Substitutions in a minibinder against a DUF2442 domain protein

The target is a DUF2442 domain-containing protein from Parabacteroides goldsteinii.

Target sequence: MILLVTSAEYLGKYSLLCTFNNGEKRKVDLTPLLEYPAYKELADEKEFIRYGVDGTVFWANGADIAPEYLLEHGVEC

Starting minibinder: NNASKKQKKIAKKQGLLFVKVLKLIRELAKDGSAQFSIDRKVKLFQEKIEEKGLNPKQAKELMKEEARKIVLLHPDAEKIVKKVEDFI

Predicted starting complex, target first:
């Protein structure tokens, strides 16, 4: 089964509560990614919260995040 | 029809190549900028091939364009793009 994000809720402080098609949930702090070029624009919280979910988390500037990253680096909840 | 069937075949073959390209970018970037979704990027790429009726040559040019976007501000962007272009 291809791992997918099915929903994402903003928890503040650049953290998302992600749910996956395998029934898992993770609280993911995305701050570590904000220093990298692909995600630097999202350090502006107004831009960060304008995410969508289409198989994974994505933004209008073309950034997205592997569901596997979110599952692996998130905290079980 | 043959045109729809042909476009789906092109999208499938070029999608498999794009997976390899995206994995190469991930290996070369070696940082957080490589945490993009391969599956989502390939899905969108294949949709564009079908939507615009791209042939294999045009699909490969689209792959190069997508690679440039991914590494746009990466300090090694030109080196990565060159290696991707040589791979394609």
């Amino acid at each position: 089964m291809i791992l997918l994000v099915t929903s994402a809720e903003y928890l503040g402080k650049y953290s998302l509560l992600c749910t996956f098609n395998n029934g898992e949930k993770r609280k993911v702090d995305l701050t570590p990614l904000l220093e990298y070029p692909a995600y630097k624009e999202l350090a502006d919280e107004k831009e960060f919260i304008r995410y969508g979910v289409d198989g994974t988390v994505f933004w209008a500037n073309g950034a997205d995040i592997a569901p596997e990253y979110l599952l692996e680096h998130g905290v079980e909840c | 029809n043959n045109a729809s069937k042909k476009q789906k075949k092109i999208a499938k073959k070029q999608g498999l190549l794009f997976v390899k390209v995206l994995k190469l970018i991930r290996e070369l970037a070696k940082d957080g900028s490589a945490q993009f979704s391969i599956d989502r990027k390939v899905k969108l790429f294949q949709e564009k091939i079908e939507e615009k009726g791209l042939n294999p040559k045009q699909a490969k040019e689209l792959m190069k364009e997508e690679a440039r976007k991914i590494v746009l501000l990466h300090p090694d962007a030109e080196k990565i793009v060159k290696k991707v272009e040589d791979f394609i």

Every structure and binding effect described here was computed, not measured.

1. Due to S33L/S37M, the predicted interaction was severely undermined. Both positions sat in a binder loop, where Ser33 grazed the target's Tyr36, Pro37 and Ala38, and Ser37 made a hydrogen bond involving backbone with the target's Asp64. The variant could not be placed reliably on the target. Bulkier, nonpolar side chains may have crowded the loop, though their effects could not be separated.

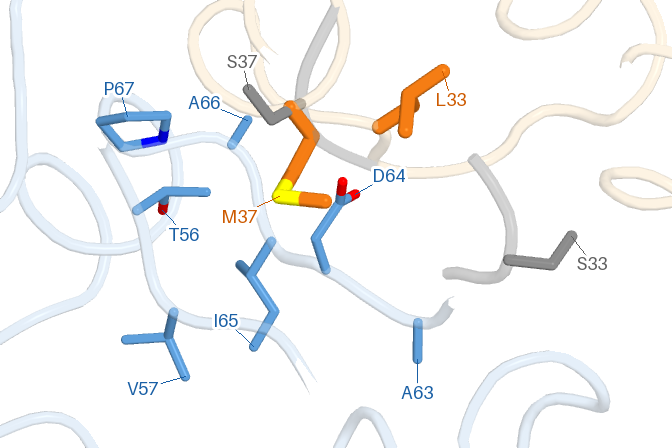
S33L/S37M laid onto the earlier pose near the target's Asp64, Ile65 and Ala66, with old side chains gray, new ones orange and target residues blue. These views use one predicted model apiece and draw its polar contacts as dashes; the discussion ignores those that don't recur across predictions.

2. For the D31N/F36E variant, the expected binding was far weaker than the starting design's. In the same loop, Asp31 had rested against the target's Tyr36, while Phe36 lightly touched the target's Tyr39, Asp64, Ile65 and Ala66. No dependable binding arrangement emerged. Trading a ring for a carboxylate beside the acidic Asp64 was a plausible cause, but the lost charge at 31 could also have mattered.

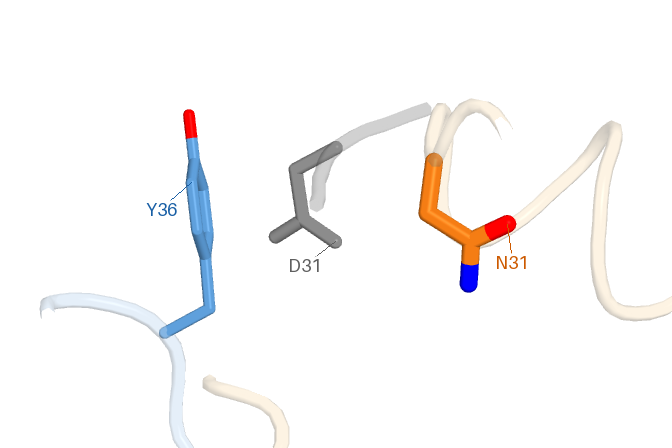
D31N laid onto the earlier pose, with the target's Tyr36.

3. Given S37L, the model expected greatly diminished binding. This change alone, at the binder serine that hydrogen-bonded to the target's Asp64, left the complex uncertain. Serine is small and polar, so I would infer that a branched hydrocarbon fitted poorly where the loop ran close to the target.

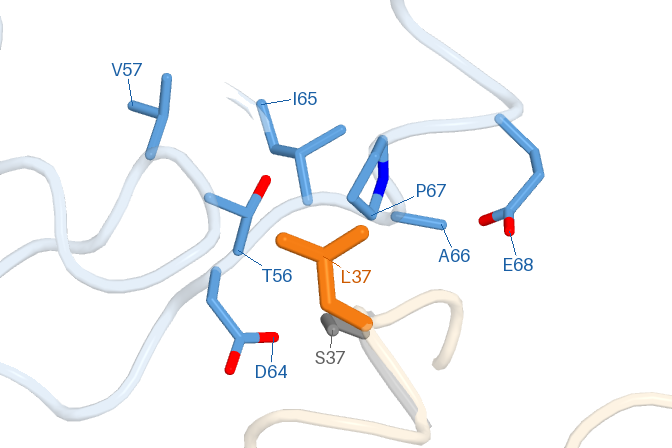
S37L laid onto the earlier pose, near the target's Thr56, Val57 and Asp64.

4. The predicted effect of S33N/S37Q on binding was strongly detrimental. Both new side chains could form hydrogen bonds, yet no convincing complex replaced the one in which Ser37 bonded to the target's Asp64. Along with the methionine and leucine results, this suggested a size limit at binder position 37, although Asn33 may have contributed.

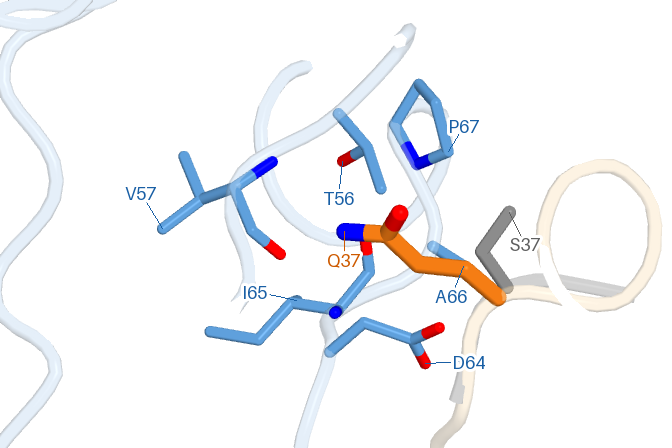
S37Q laid onto the earlier pose, near the target's Asp64, Ile65 and Ala66.

5. With Q35E/R40N, the modelled interaction was badly weakened. The binder's Gln35 had shared a backbone-to-backbone hydrogen bond with the target's Ala66 and leaned on its Tyr69. Arg40, in the binder's second helix, had lain against the target's Phe58 and Asp64 and formed a salt bridge with the latter. The variant's position was unresolved. Removing a positive charge while adding a negative one probably suited this acidic surface poorly.

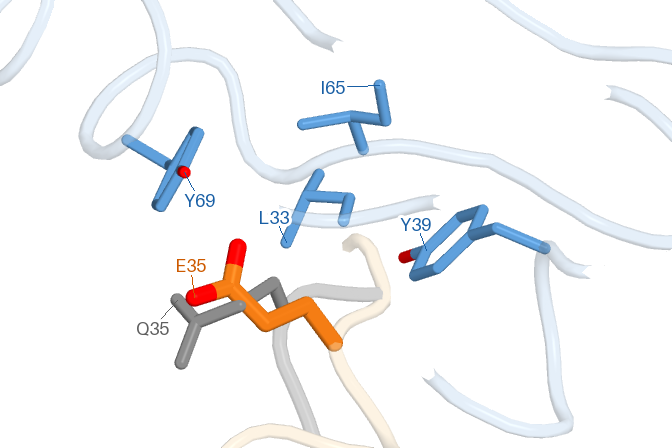
Q35E laid onto the earlier pose, with the target's Leu33, Tyr39, Ile65 and Tyr69.

6. For K23I/A77D, predicted binding was stronger than the starting design's. Position 23 lay in the binder's first helix and 77 in a loop after the third. Neither touched the target consistently before or after, so the contacts did not explain the gain. Both substitutions were carried forward as the best design so far.

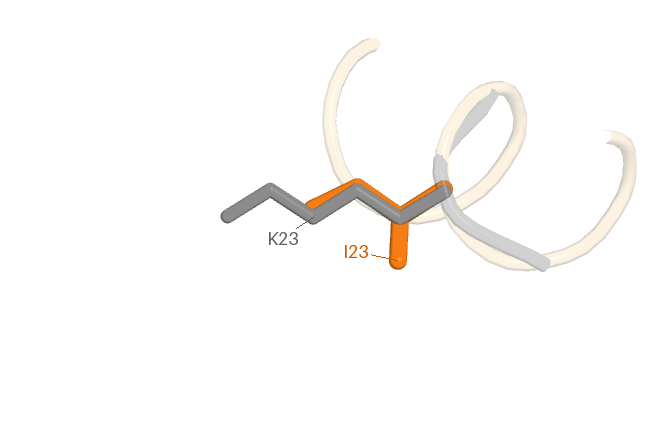
K23I, with no target residue close enough to be drawn.

7. Given F36M/K43I, the model expected much poorer binding than for the best design so far. The pair removed the binder's Phe36 ring and the salt bridge from Lys43, in the second helix, to the target's Asp54. No trustworthy complex resulted. Isoleucine cannot pair with a carboxylate, which offered one explanation, but the ring might also have supported the loop.

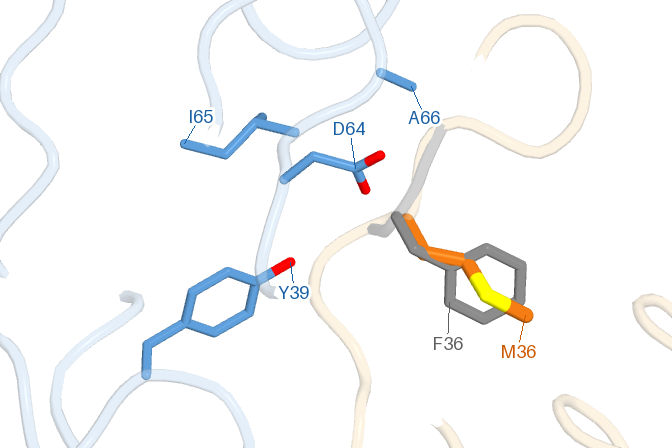
F36M beside the target's Tyr39, Asp64, Ile65 and Ala66.

8. The computed effect of H74Y on binding was highly favorable. His74, in the binder's third helix, had only brushed the target's Pro37. Tyrosine settled against the target's Ala38 and Tyr39 and hydrogen-bonded to the backbone of its Asp64. The longer ring and its hydroxyl apparently supplied nonpolar contact and a polar anchor together. Elsewhere, the binder's Asp31 gained a hydrogen bond involving backbone with the target's Tyr36, Asp39 met the target's Ile2, and Arg40 bonded to the backbone of the target's Asp54. H74Y was kept.

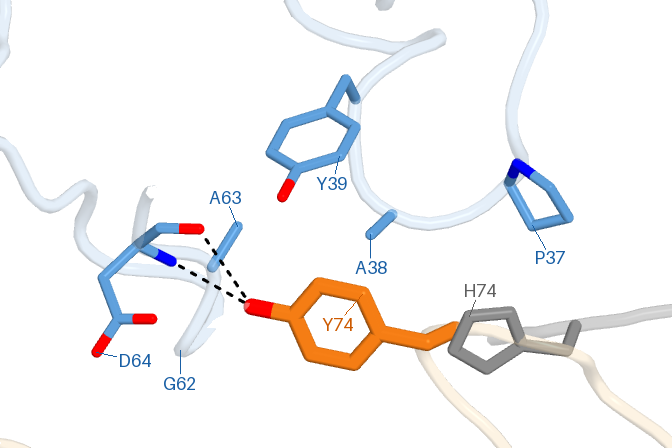
H74Y with the target's Pro37, Ala38, Tyr39 and Asp64.

9. When S37L was made in the design carrying Tyr74, the predicted interaction was again severely undermined. The binder's Ser37 had still been bonded to the target's Asp64, and with leucine the binder could not be positioned with any certainty. The added contacts nearby evidently did not relax the preference for serine.

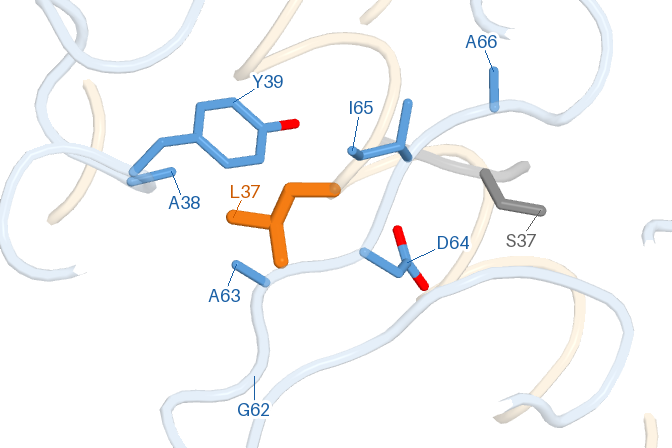
S37L laid onto the earlier pose, near the target's Tyr39, Asp64 and Ala66.

10. For the Q35M/F36M variant, the expected binding was far weaker than that of the best design so far. The binder's Met35 kept the backbone bond to the target's Ala66 and the contact with Tyr69, and also reached the target's Leu33 and Tyr36. Met36 made only glancing contact, as phenylalanine had. However, the binder lost Asp31's bond to the target's Tyr36, Asp39's contact with Ile2 and Arg40's salt bridge to Asp54. Extra local contact seemed to come at the expense of the wider fit, with neither methionine singled out.

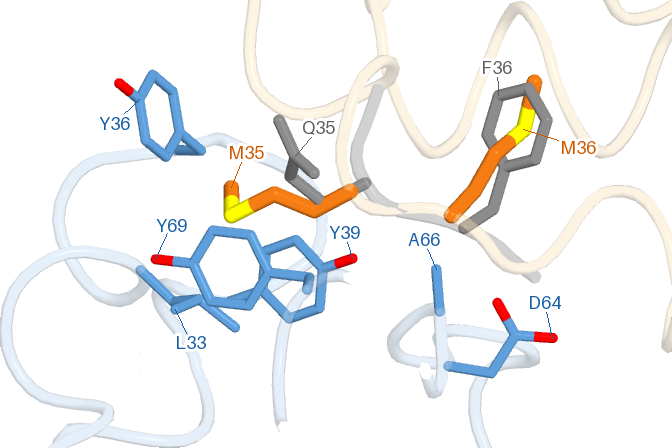
Q35M/F36M with the target's Leu33, Tyr36, Ala66 and Tyr69.

11. Given L73I, the model expected diminished binding. In the best design so far, Leu73 of the third helix shared a backbone-to-backbone hydrogen bond with the target's Ala38 and covered its Ala38, Gly62 and Ala63. Isoleucine kept the Ala38 interactions but lost Gly62 and Ala63. The two side chains are similarly hydrophobic, so shape was the likelier issue, as isoleucine branches closer to the backbone.

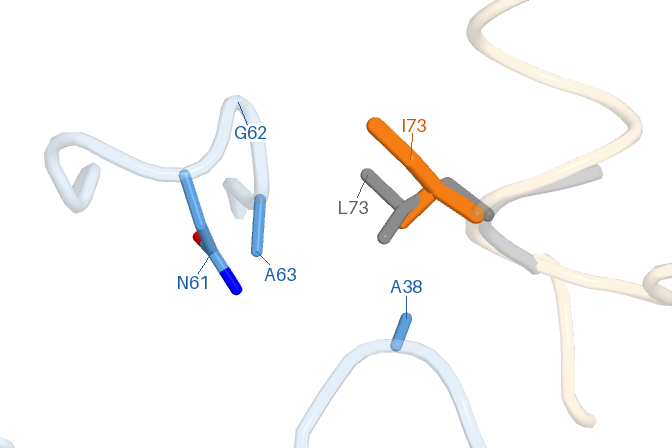
L73I with the target's Ala38, Asn61, Gly62 and Ala63.

12. The predicted effect of R26I/L73I was very detrimental. Arg26, in the binder's first helix, had skimmed the target's Ala66, whereas isoleucine there made no lasting contact. Ile73 touched only the target's Ala38, now without the backbone bond. The binder's Asp31 and Ser33 lost their interactions with the target's Tyr36, and Asp39 left Ile2. Since L73I alone cost less, R26I probably added to the damage.

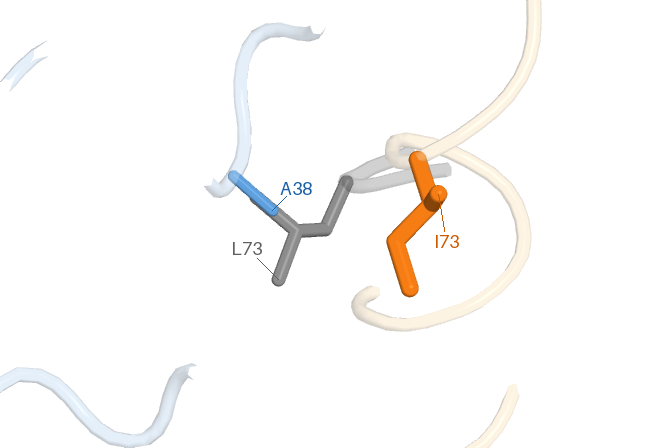
L73I with the target's Ala38, the old binder laid onto the new pose.

13. Due to L73Q, the modelled interaction was greatly weakened. Glutamine still touched the target's Ala38 but lost the backbone bond and the contacts with Gly62 and Ala63. The binder's Tyr74 also came away from the target's Tyr39, Asp39 from Ile2, and Arg40 from the Asp54 backbone. A flexible, polar side chain seemed less able to seat this helix against the target.

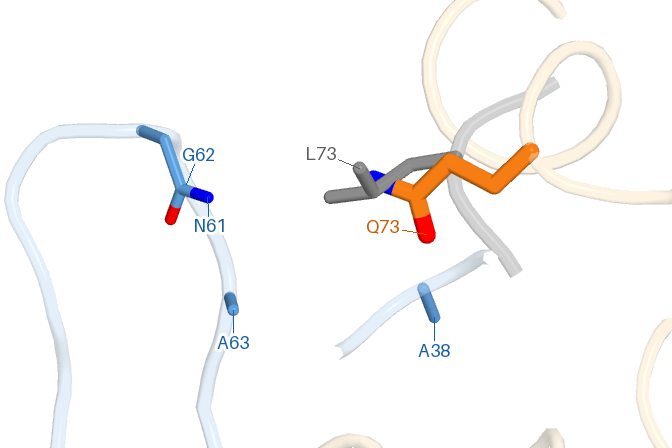
L73Q with the target's Ala38, Asn61, Gly62 and Ala63.

14. For K43R/L73I, predicted binding was weaker than that of the best design so far. The binder's Arg43 preserved the salt bridge to the target's Asp54 and added a bond to its backbone, while Tyr74 gained a hydrogen bond to the target's Tyr39. Ile73 held the target's Ala38 and Gly62 but missed Ala63. The outcome resembled L73I alone, suggesting that arginine was tolerable but did not make up for losing leucine.

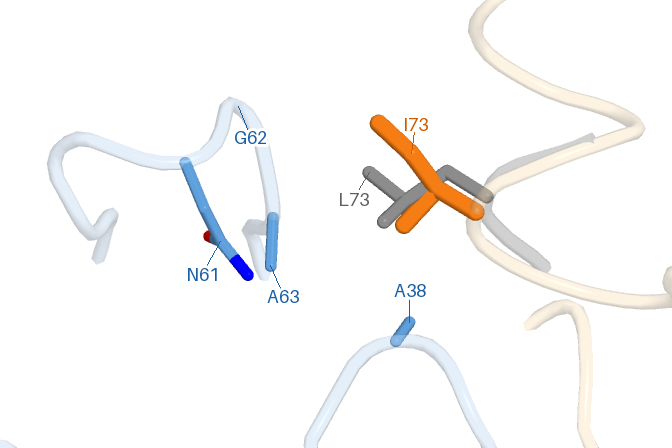
L73I with the target's Ala38, Gly62 and Ala63.

15. Given D39F, the model expected sharply diminished binding. Asp39, in the binder's second helix, had touched the target's Ile2 and sat near the like-charged Glu68. Phenylalanine removed that apparent repulsion but contacted the target's Leu4 instead of Ile2. The ring may have been too bulky, though the contacts did not account for so large a loss.

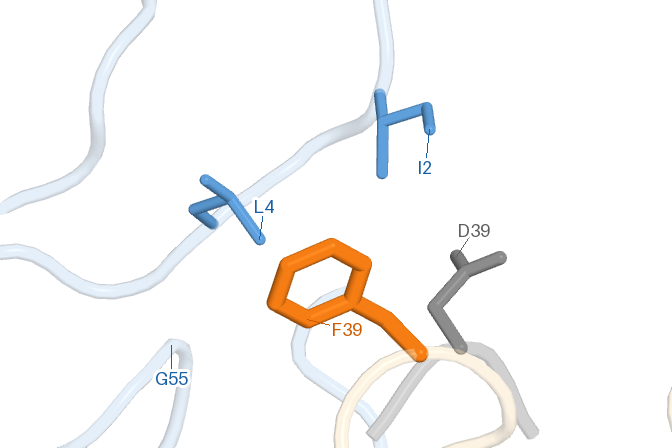
D39F with the target's Ile2, Leu4 and Gly55.

16. The computed effect of F36Y/L73E was strongly unfavorable. The substitutions added a hydroxyl to the binder's Phe36, near the target's Tyr39 and Asp64, and put a charge where Leu73 had covered the target's Ala38, Gly62 and Ala63. No reliable complex was obtained. Glutamate was a natural suspect after the glutamine result, but F36Y was never tested alone.

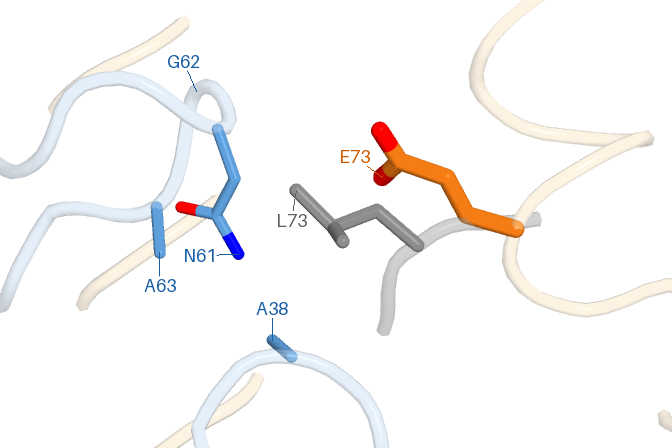
L73E laid onto the earlier pose, with the target's Ala38, Gly62 and Ala63.

17. Due to R26K/P75I, the predicted interaction was reinforced. The binder's Lys26 gave up arginine's faint contact with the target's Ala66, while Ile75, in the third helix, just reached the target's Pro37, which proline had not steadily done. Leu73 extended to the target's Asn61 and Tyr74 to Ala63, although Asp31 lost its bond to the target's Tyr36. Replacing proline may have let the helix sit more closely, but neither substitution could be credited separately. Both were retained.

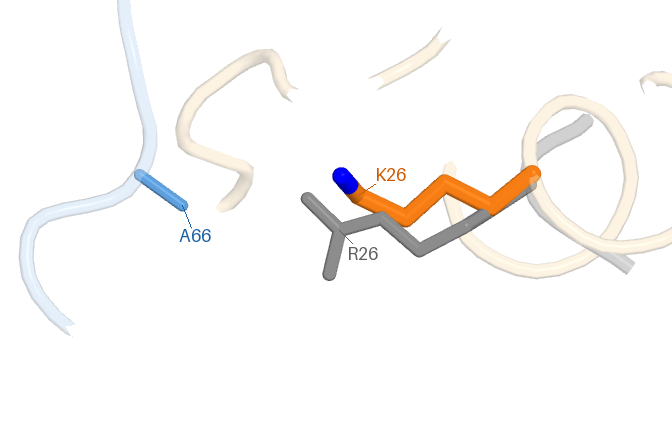
R26K with the target's Ala66.

18. For the L73D variant, the expected binding was weaker than that of the best design so far. Aspartate kept the backbone bond to the target's Ala38 but lost all of leucine's packing against Ala38, Asn61, Gly62 and Ala63. The binder's Tyr74 also lost the target's Ala63, and Arg40 its bond to the Asp54 backbone. A short, charged side chain presumably could not cover this patch, though the surviving backbone bond may have limited the damage.

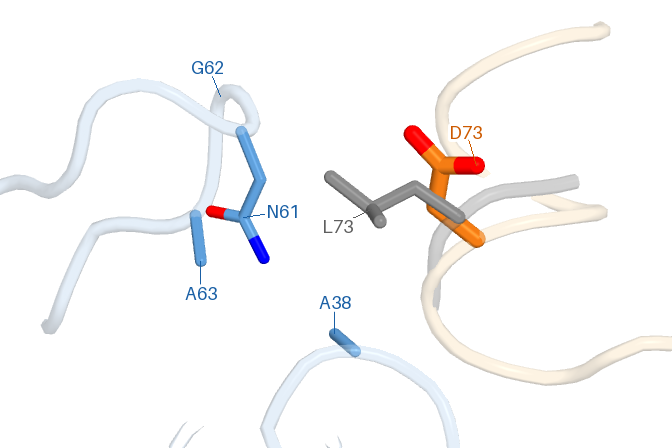
L73D with the target's Ala38, Asn61, Gly62 and Ala63.

The best design overall was variant 17, carrying K23I/R26K/H74Y/P75I/A77D. It had a confidently modelled interface and was predicted to bind far better than the starting design.

Final sequence: NNASKKQKKIAKKQGLLFVKVLILIKELAKDGSAQFSIDRKVKLFQEKIEEKGLNPKQAKELMKEEARKIVLLYIDDEKIVKKVEDFI

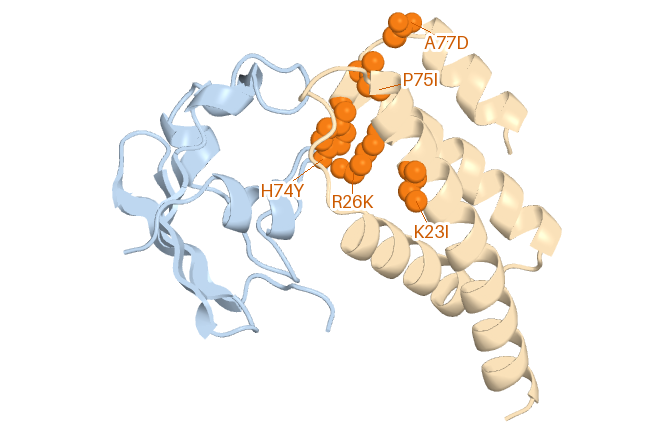
The final complex, with the target pale blue, the binder pale orange and side chains differing from the start as orange spheres.

For this target, the predictions favored leucine at binder position 73, spread over the target's Ala38 and Asn61 through Ala63. Beside it they favored tyrosine at 74, whose ring met the target's Ala38, Tyr39 and Ala63 while it hydrogen-bonded to the Asp64 backbone. They also favored a close-fitting binder loop, with Gln35 against the target's Ala66 and Tyr69 and a small Ser37 at Asp64. Positive side chains at binder positions 40, 41 and 43 complemented the target's Asp54 and Asp64, although their individual contributions were not isolated.

The predictions argued against larger residues at binder position 37, isoleucine or polar residues at 73, and phenylalanine in place of Asp39. Every variant that replaced Phe36 or removed the charge at 40 or 43 also fared badly, but each carried a second substitution, so those warnings were less certain.